# Side-chain changes in a minibinder against an HxlR-family regulator

The target was an HxlR-family transcriptional regulator from the Terrabacteria group. Its binding site was largely helical, with aliphatic and aromatic side chains interspersed among charged and polar ones. The binder was a 71-residue miniprotein.

Target sequence: MIAVTAPARTSAPARTSAPARTSVAARGGLPDCPVETTLLLIGNTWKVLILRELMHADLRFGQLKEAVGGISQKVLTAALRAMEEDGLVWRRAYAEVPPRVEYGLTDAGRSLDPVLESLRAWGEEYQRAARRSSAEESSDGWRLAAVDGAER

Starting binder sequence: SISWDKAIALGVAHVVKQNMDSMSKESRRLLVRLIKSLMKMDGHDDDFFGSDDEDDDLNFDFDAFLRRFAQ

Modelled complex:
């Protein structure tokens, strides 16, 4: 039985005031460099991890805290508030007992998926190429000579 | 293959290195902290990352980082 119609939108002003220093949109103007602006939106470890998890599903606070791992409630609250102020995350409070709050990505937040994927893909290929070069240099008993012999 | 955290850290390091001249010191410091934090979550808590001193972040050697952690 649903007994509570909470005016949940009176979210505590104290929670909204604590994380303002981490919001890019609240800083009175964006940097001139478009790359700098984009990286600042994900310029905190917790924001990167929160984005990754919310790409998969809308989550309640506790689910998100568990999925990110190693984050305190205080830090998660601050990061989510900053991301909400930057227009990346939405927050919905549902009137039930106990109240349920869910978080998800806005269209703008979801549009960072290609950016994160590009960073990931570059890092993966960079390491793969470096390991391939090291393996070619350190081959014991296997030689580039077989290829060199064909070209000699 | 490579962990997600490490792959992101390598990618961010590359982009910051390529765009350093266009970035403020504050932004570079924050992004170096991102790189270090991602690497710590991947289990890399070694001497390369130095202390928590804020000035060390501005002296971060991206080339050394990329060479060290690509392997």
């Amino acid at each position: 039985m649903i007994a509570v119609t909470a005016p949940a939108r009176t979210s505590a002003p104290a929670r909204t005031s604590a994380p303002a220093r981490t919001s890019v949109a609240a800083r009175g103007g964006l940097p001139d460099c478009p790359v700098e602006t984009t990286l600042l939106l994900i310029g905190n470890t917790w924001k990167v991890l929160i984005l990754r998890e919310l790409m998969h599903a809308d989550l309640r606070f506790g689910q998100l805290k568990e999925a990110v791992g190693g984050i305190s409630q205080k830090v998660l609250t601050a990061a989510l508030r900053a991301m909400e102020e930057d227009g990346l995350v939405w927050r919905r409070a549902y009137a039930e007992v106990p109240p349920r709050v869910e978080y998800g990505l806005t269209d703008a937040g979801r549009s960072l998926d290609p950016v994160l994927e590009s960073l990931r893909a570059w890092g993966e290929e960079y390491q793969r190429a470096a390991r391939r070069s090291s393996a070619e240099e350190s081959s014991d008993g296997w030689r580039l000579a077989a290829v060199d012999g064909a070209e000699r | 293959s490579i962990s997600w955290d490490k792959a992101i850290a390598l990618g961010v390091a590359h982009v910051v290195k390529q765009n350093m001249d266009s970035m403020s010191k504050e932004s570079r410091r924050l992004l170096v902290r991102l790189i270090k934090s991602l690497m710590k979550m991947d289990g890399h808590d070694d001497d390369f990352f130095g202390s928590d001193d804020e000035d060390d972040d501005l002296n971060f050697d991206f080339d050394a980082f990329l060479r060290r952690f690509a392997q």

All structures and binding outcomes were computed, and none was measured. Each variant was built on, and compared with, the best design so far, initially the starting binder.

## 1. I2P/H14A/S37I

The I2P/H14A/S37I variant was predicted to engage the target far less strongly than the starting design. Binder I2 had rested against target E124 and Q127, H14 against target W122, and S37 had hydrogen-bonded to target T45. Alanine removed a ring and isoleucine a hydroxyl, but no reliable complex emerged to show which change mattered.

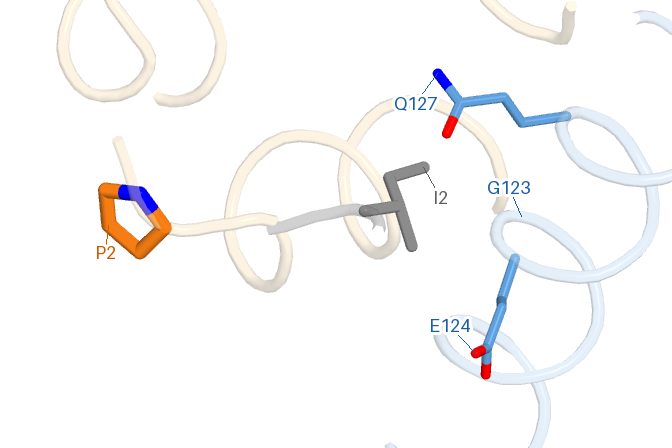
I2P overlaid on the earlier pose near target G123, E124 and Q127, with the old side chain gray, the new one orange and target residues blue. In every panel, a dashed line is a polar contact in that particular model; only those that persist from model to model count as bonds in the text.

## 2. V15A/E26K/L66F

The binder bearing V15A/E26K/L66F greatly underperformed the starting design in the predictions and could not be placed with confidence. Binder V15 had met target L39, and L66 had met target W122 and Y126. E26K reversed the charge of a residue salt-bridged to target R27, one plausible contributor to the loss.

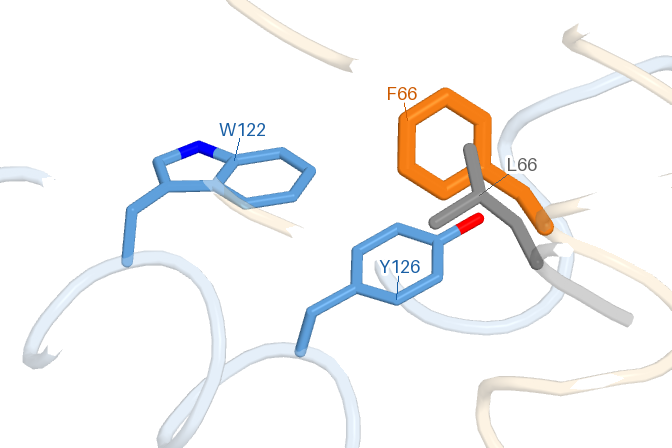
L66F beside target W122 and Y126.

## 3. L38R/L66I

L38R/L66I was predicted to strongly disfavor complex formation. Binder L38 had only grazed target T45, whereas L66 had lain against the rings of target W122 and Y126. Without a dependable model, this variant alone could not distinguish the effect of added charge from that of altered branching.

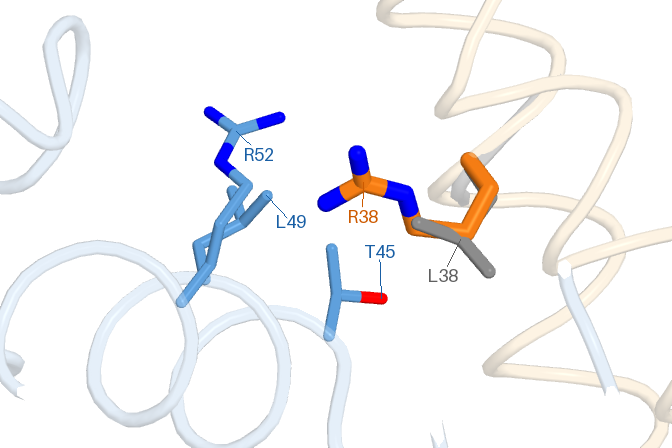
L38R overlaid on the earlier pose near target T45, L49 and R52.

## 4. L10F/N19Y

The L10F/N19Y variant was modelled as binding more strongly than the starting design and became the best design so far. In the binder's first helix, F10 kept leucine's contact with target G123 and also reached Y126, while Y19 stayed against target V35. Binder V12 lost contact with target L119. A ring may suit the space over a glycine flanked by aromatics, although neither change was tested alone.

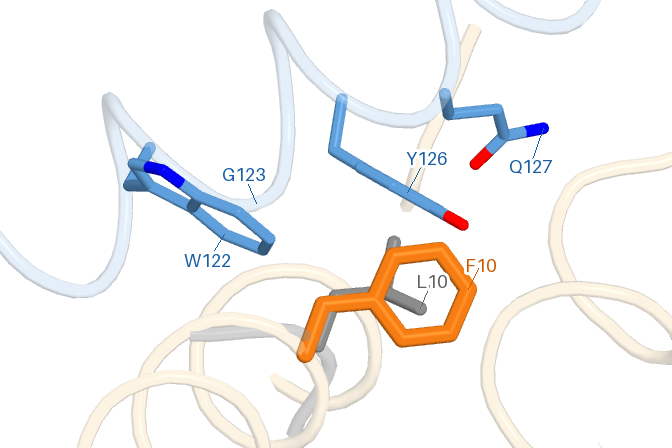
L10F beside target W122, G123, Y126 and Q127.

## 5. L30A/R33L/L34R

The binder bearing L30A/R33L/L34R fell far short of the best design so far in predicted binding, with no credible pose. In its second helix, L30 and R33 had made only marginal contacts, but L34 had sat against target G43, N44 and T45. A charge at that closely packed position may have been costly.

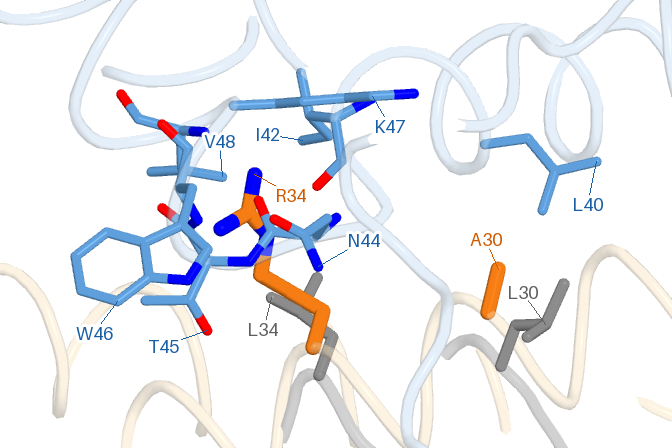
L34R and L30A overlaid on the earlier pose near target L40, I42, N44, T45 and V48.

## 6. M23F

M23F was predicted to favor complex formation and was carried forward. Methionine in this binder loop had leaned on target E36, and phenylalanine extended the contact to C33, V35 and L39. The broad, rigid ring probably covered this mostly nonpolar patch more fully than the flexible chain had.

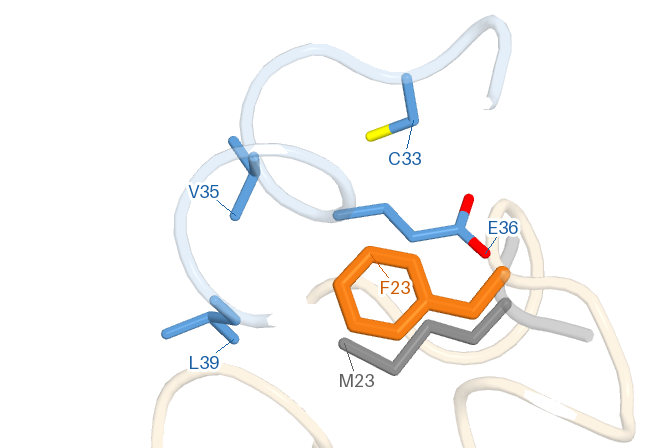
M23F beside target C33, V35, E36 and L39.

## 7. L38R

The L38R variant was computed to engage the target less strongly than the best design so far. Arginine gained a hydrogen bond to the backbone of target T45 and contacts with V48 and L49, and binder S37 settled against T45. However, binder L34 and M41 lost their packing with T45, as did binder I8 with target L119. These losses, and perhaps the placement of charge beside nonpolar residues, apparently outweighed the gains.

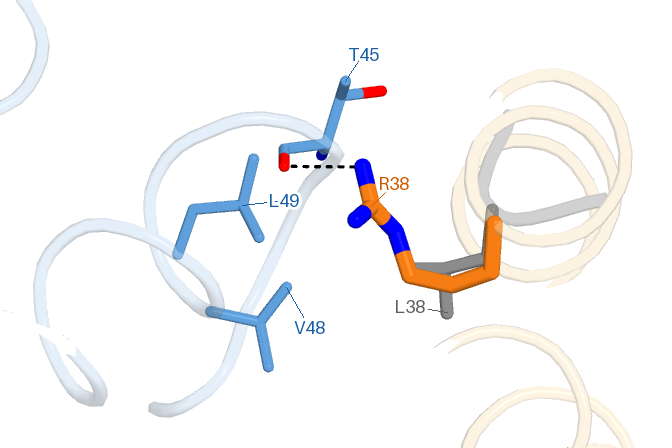
L38R beside target T45, V48 and L49.

## 8. L66I

The binder bearing L66I was predicted to perform far worse than the best design so far. Leucine in the fourth helix had spanned target W122 and Y126, but isoleucine reached only Y126. Binder F10 also shifted from target Y126 to Q127, and binder S22 left target C33. Branching nearer the backbone seemed to fit this aromatic patch poorly, despite similar hydrophobicity.

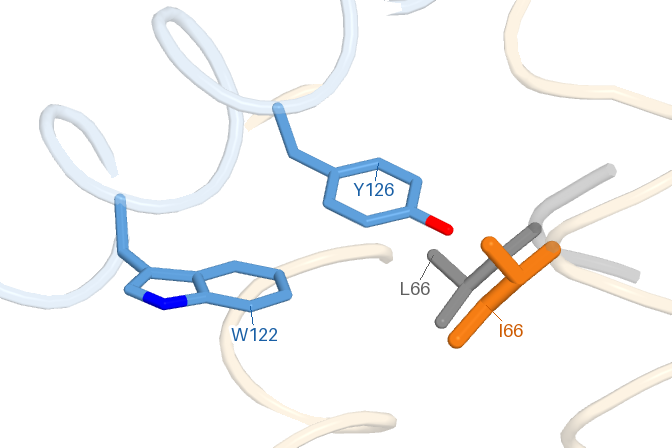
L66I beside target W122 and Y126.

## 9. A7G/D21S/M41A

A7G/D21S/M41A was expected to disfavor complex formation. Glycine loosened the contact of binder position 7 with target R120 and G123, while position 21 had no persistent partner before or after. M41A removed packing against target T45, W46 and L49, a plausible but unisolated cause of the decline.

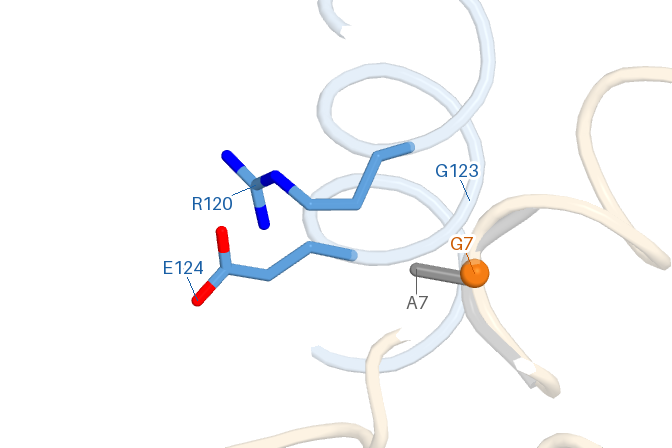
A7G beside target R120, G123 and E124.

## 10. G11F/R67I

The G11F/R67I variant had far weaker predicted binding than the best design so far and no trustworthy pose. Binder G11 had lightly touched target L119, W122 and G123, and R67 had brushed target Y126. There may have been no room for a ring where glycine faced the target helix, though R67I could also have contributed.

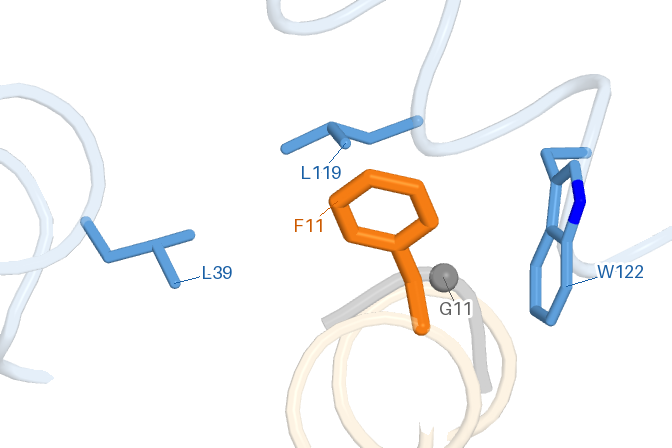
G11F beside target L39, L119 and W122.

## 11. K6T/F23H/S27K

The binder bearing K6T/F23H/S27K greatly underperformed the best design so far in the calculations, and its placement was uncertain. K6T removed a positive charge near target R131, but F23H put a more polar ring at the position covering target C33, V35, E36 and L39. S27K replaced a hydroxyl bonded to E36 with a chain that, although complementary in charge, may have been too long.

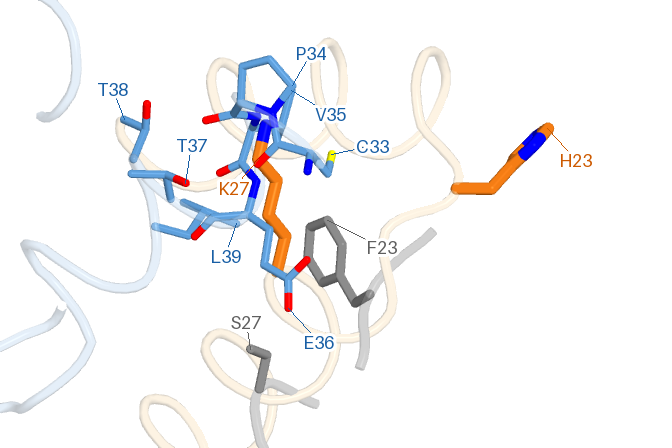
F23H and S27K overlaid on the earlier pose near target C33, V35, E36 and L39.

## 12. A7L

A7L was predicted to strongly disfavor complex formation, leaving no convincing bound arrangement. Binder A7 had fitted against target R120 and G123. Leucine was probably too bulky for this close approach between helices.

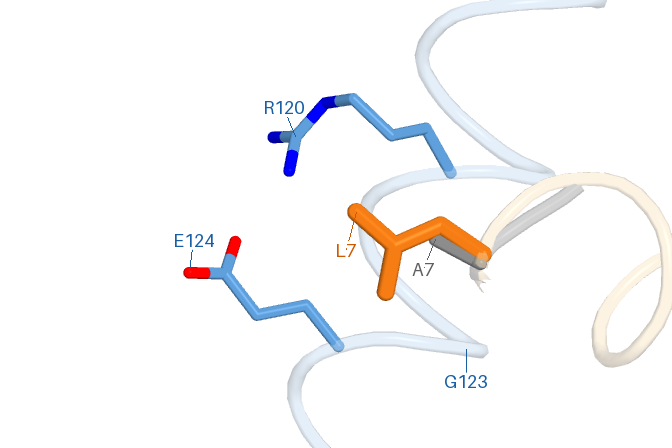
A7L overlaid on the earlier pose near target R120, G123 and E124.

## 13. F69Y

The F69Y variant was modelled as binding about as strongly as the best design so far and was not retained. Either ring in the binder's fourth helix merely skimmed target Q127, so the added hydroxyl apparently had little to offer.

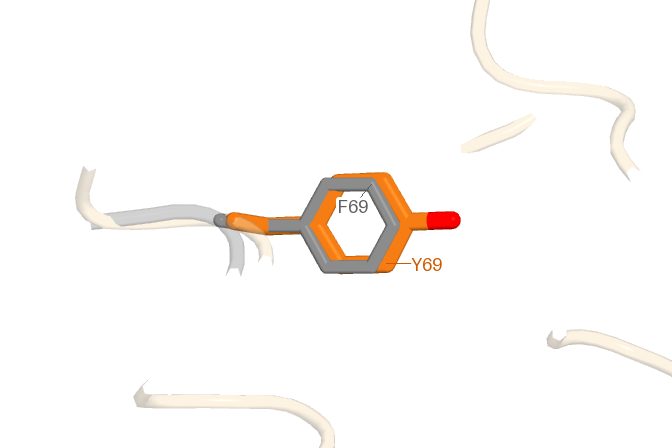
F69Y, with no target residue near enough to be drawn.

## 14. W4M/Y19V/F69T

The binder bearing W4M/Y19V/F69T fared far worse in prediction than the best design so far and could not be positioned reliably. Binder W4 had lain against target V48, R52 and R120, and Y19 against target V35, while F69 had been peripheral. Every change removed a ring, and the broadly engaged tryptophan may have been the hardest to replace.

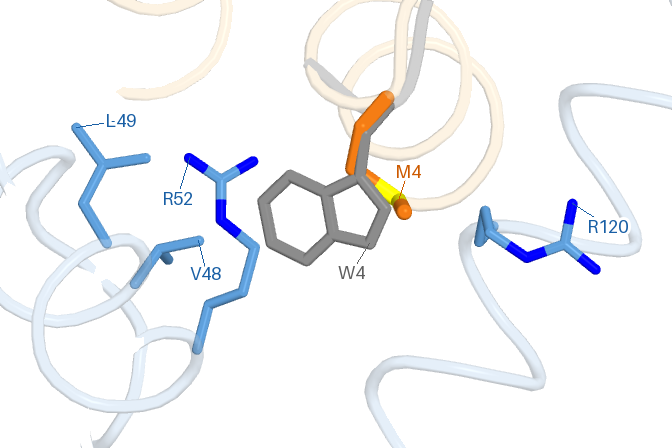
W4M overlaid on the earlier pose near target V48, L49, R52 and R120.

## 15. L30E

L30E was predicted to leave complex formation essentially unaffected and was not kept. Binder L30 had rested on target R27, whereas glutamate only grazed target L40 and G43 and formed no salt bridge. Binder Q71 also lost a hydrogen bond to target S134, suggesting that neither lost contact was critical.

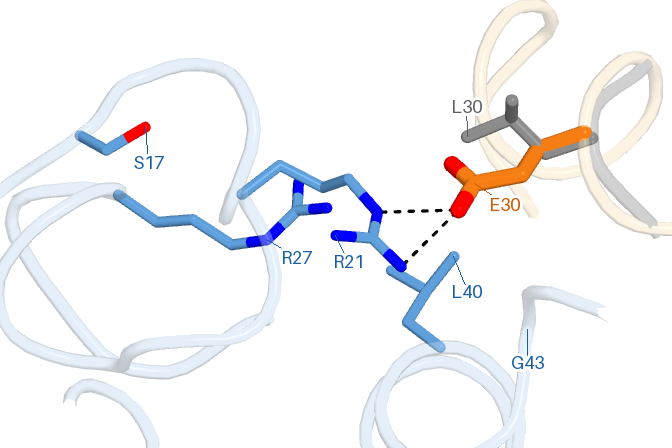
L30E near target R21, R27, L40 and G43.

## 16. D5L/A7G/L34F

The D5L/A7G/L34F variant was predicted to engage the target more strongly than the best design so far, which it replaced. Binder F34 retained target G43, N44 and T45 and added I42 and V48. D5L gave up a salt bridge to target R52 for a glancing contact with L49, and G7 touched the target only lightly.

Elsewhere, binder V12 and L31 gained packing against target L119 and L40, respectively, and binder L38 made a backbone hydrogen bond with T45. Binder I8 lost target L116 and L119, and S22 lost target C33. The wider reach of F34 could explain the improvement, but no variant isolated it.

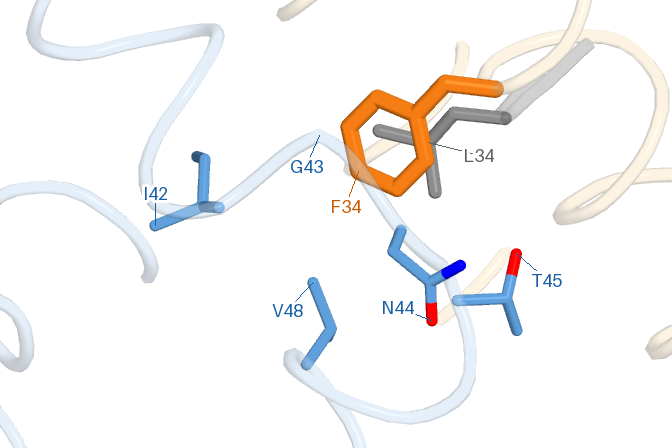
L34F beside target I42, G43, N44, T45 and V48.

## 17. S1Q/H14L

The binder bearing S1Q/H14L was computed to perform far worse than the best design so far. Binder L14 kept histidine's contact with target W122 and added Y126, while binder F10 and V15 gained target Q127 and W122, respectively. At the binder's N-terminus, position 1 grazed target R52 instead of Q127, I2 lost target E124 and Q127, and K6 lost its hydrogen bond to Q127. These mixed shifts did not clearly explain so large a decline.

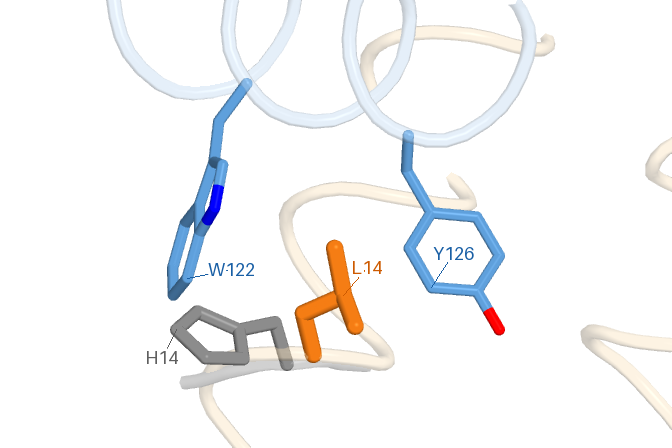
H14L beside target W122 and Y126.

## 18. I8R/V12E

I8R/V12E was expected to strongly disfavor complex formation and gave no well-defined complex. Binder I8 had contacted target R120, and V12 target L119. Repulsion between arginines and the burial of glutamate against leucine were both plausible penalties.

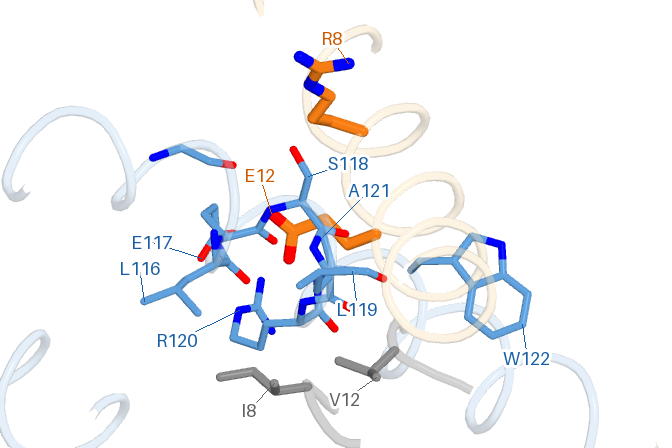
I8R and V12E overlaid on the earlier pose near target L116, L119, R120 and W122.

## The final design and the target's preferences

The best design overall was variant 16, which carried D5L/A7G/L10F/N19Y/M23F/L34F relative to the start. It was predicted to bind far better than the starting design, through a confidently modelled interface.

Final binder sequence: SISWLKGIAFGVAHVVKQYMDSFSKESRRLLVRFIKSLMKMDGHDDDFFGSDDEDDDLNFDFDAFLRRFAQ

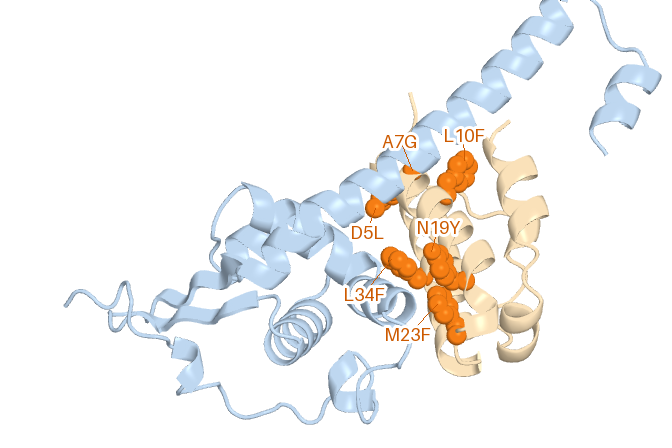
The final complex, with the target pale blue, the binder pale orange and side chains differing from the start as orange spheres.

The predictions favored a largely hydrophobic binder face with well-placed aromatic rings. The clearest case was F23, over target C33, V35, E36 and L39. Binder F10 near target W122 and Y126, Y19 on target V35, and F34 near target I42 and V48 were favored only within combined changes. Leucine was much preferred to isoleucine at binder position 66, and position 7 suited a small residue, as perhaps did position 11. The model also retained packing by binder W4, I8, V12, H14 and M41, with hydrogen bonds from binder S24 and S27 to target E36 and from S37 to target T45, although their separate contributions were untested.

The predictions argued against bulk at binder position 7 and arginine at 38 and, less directly, against charge at 8, 12, 27 or 34. Positions 30 and 69 tolerated the single changes tried, without predicted benefit.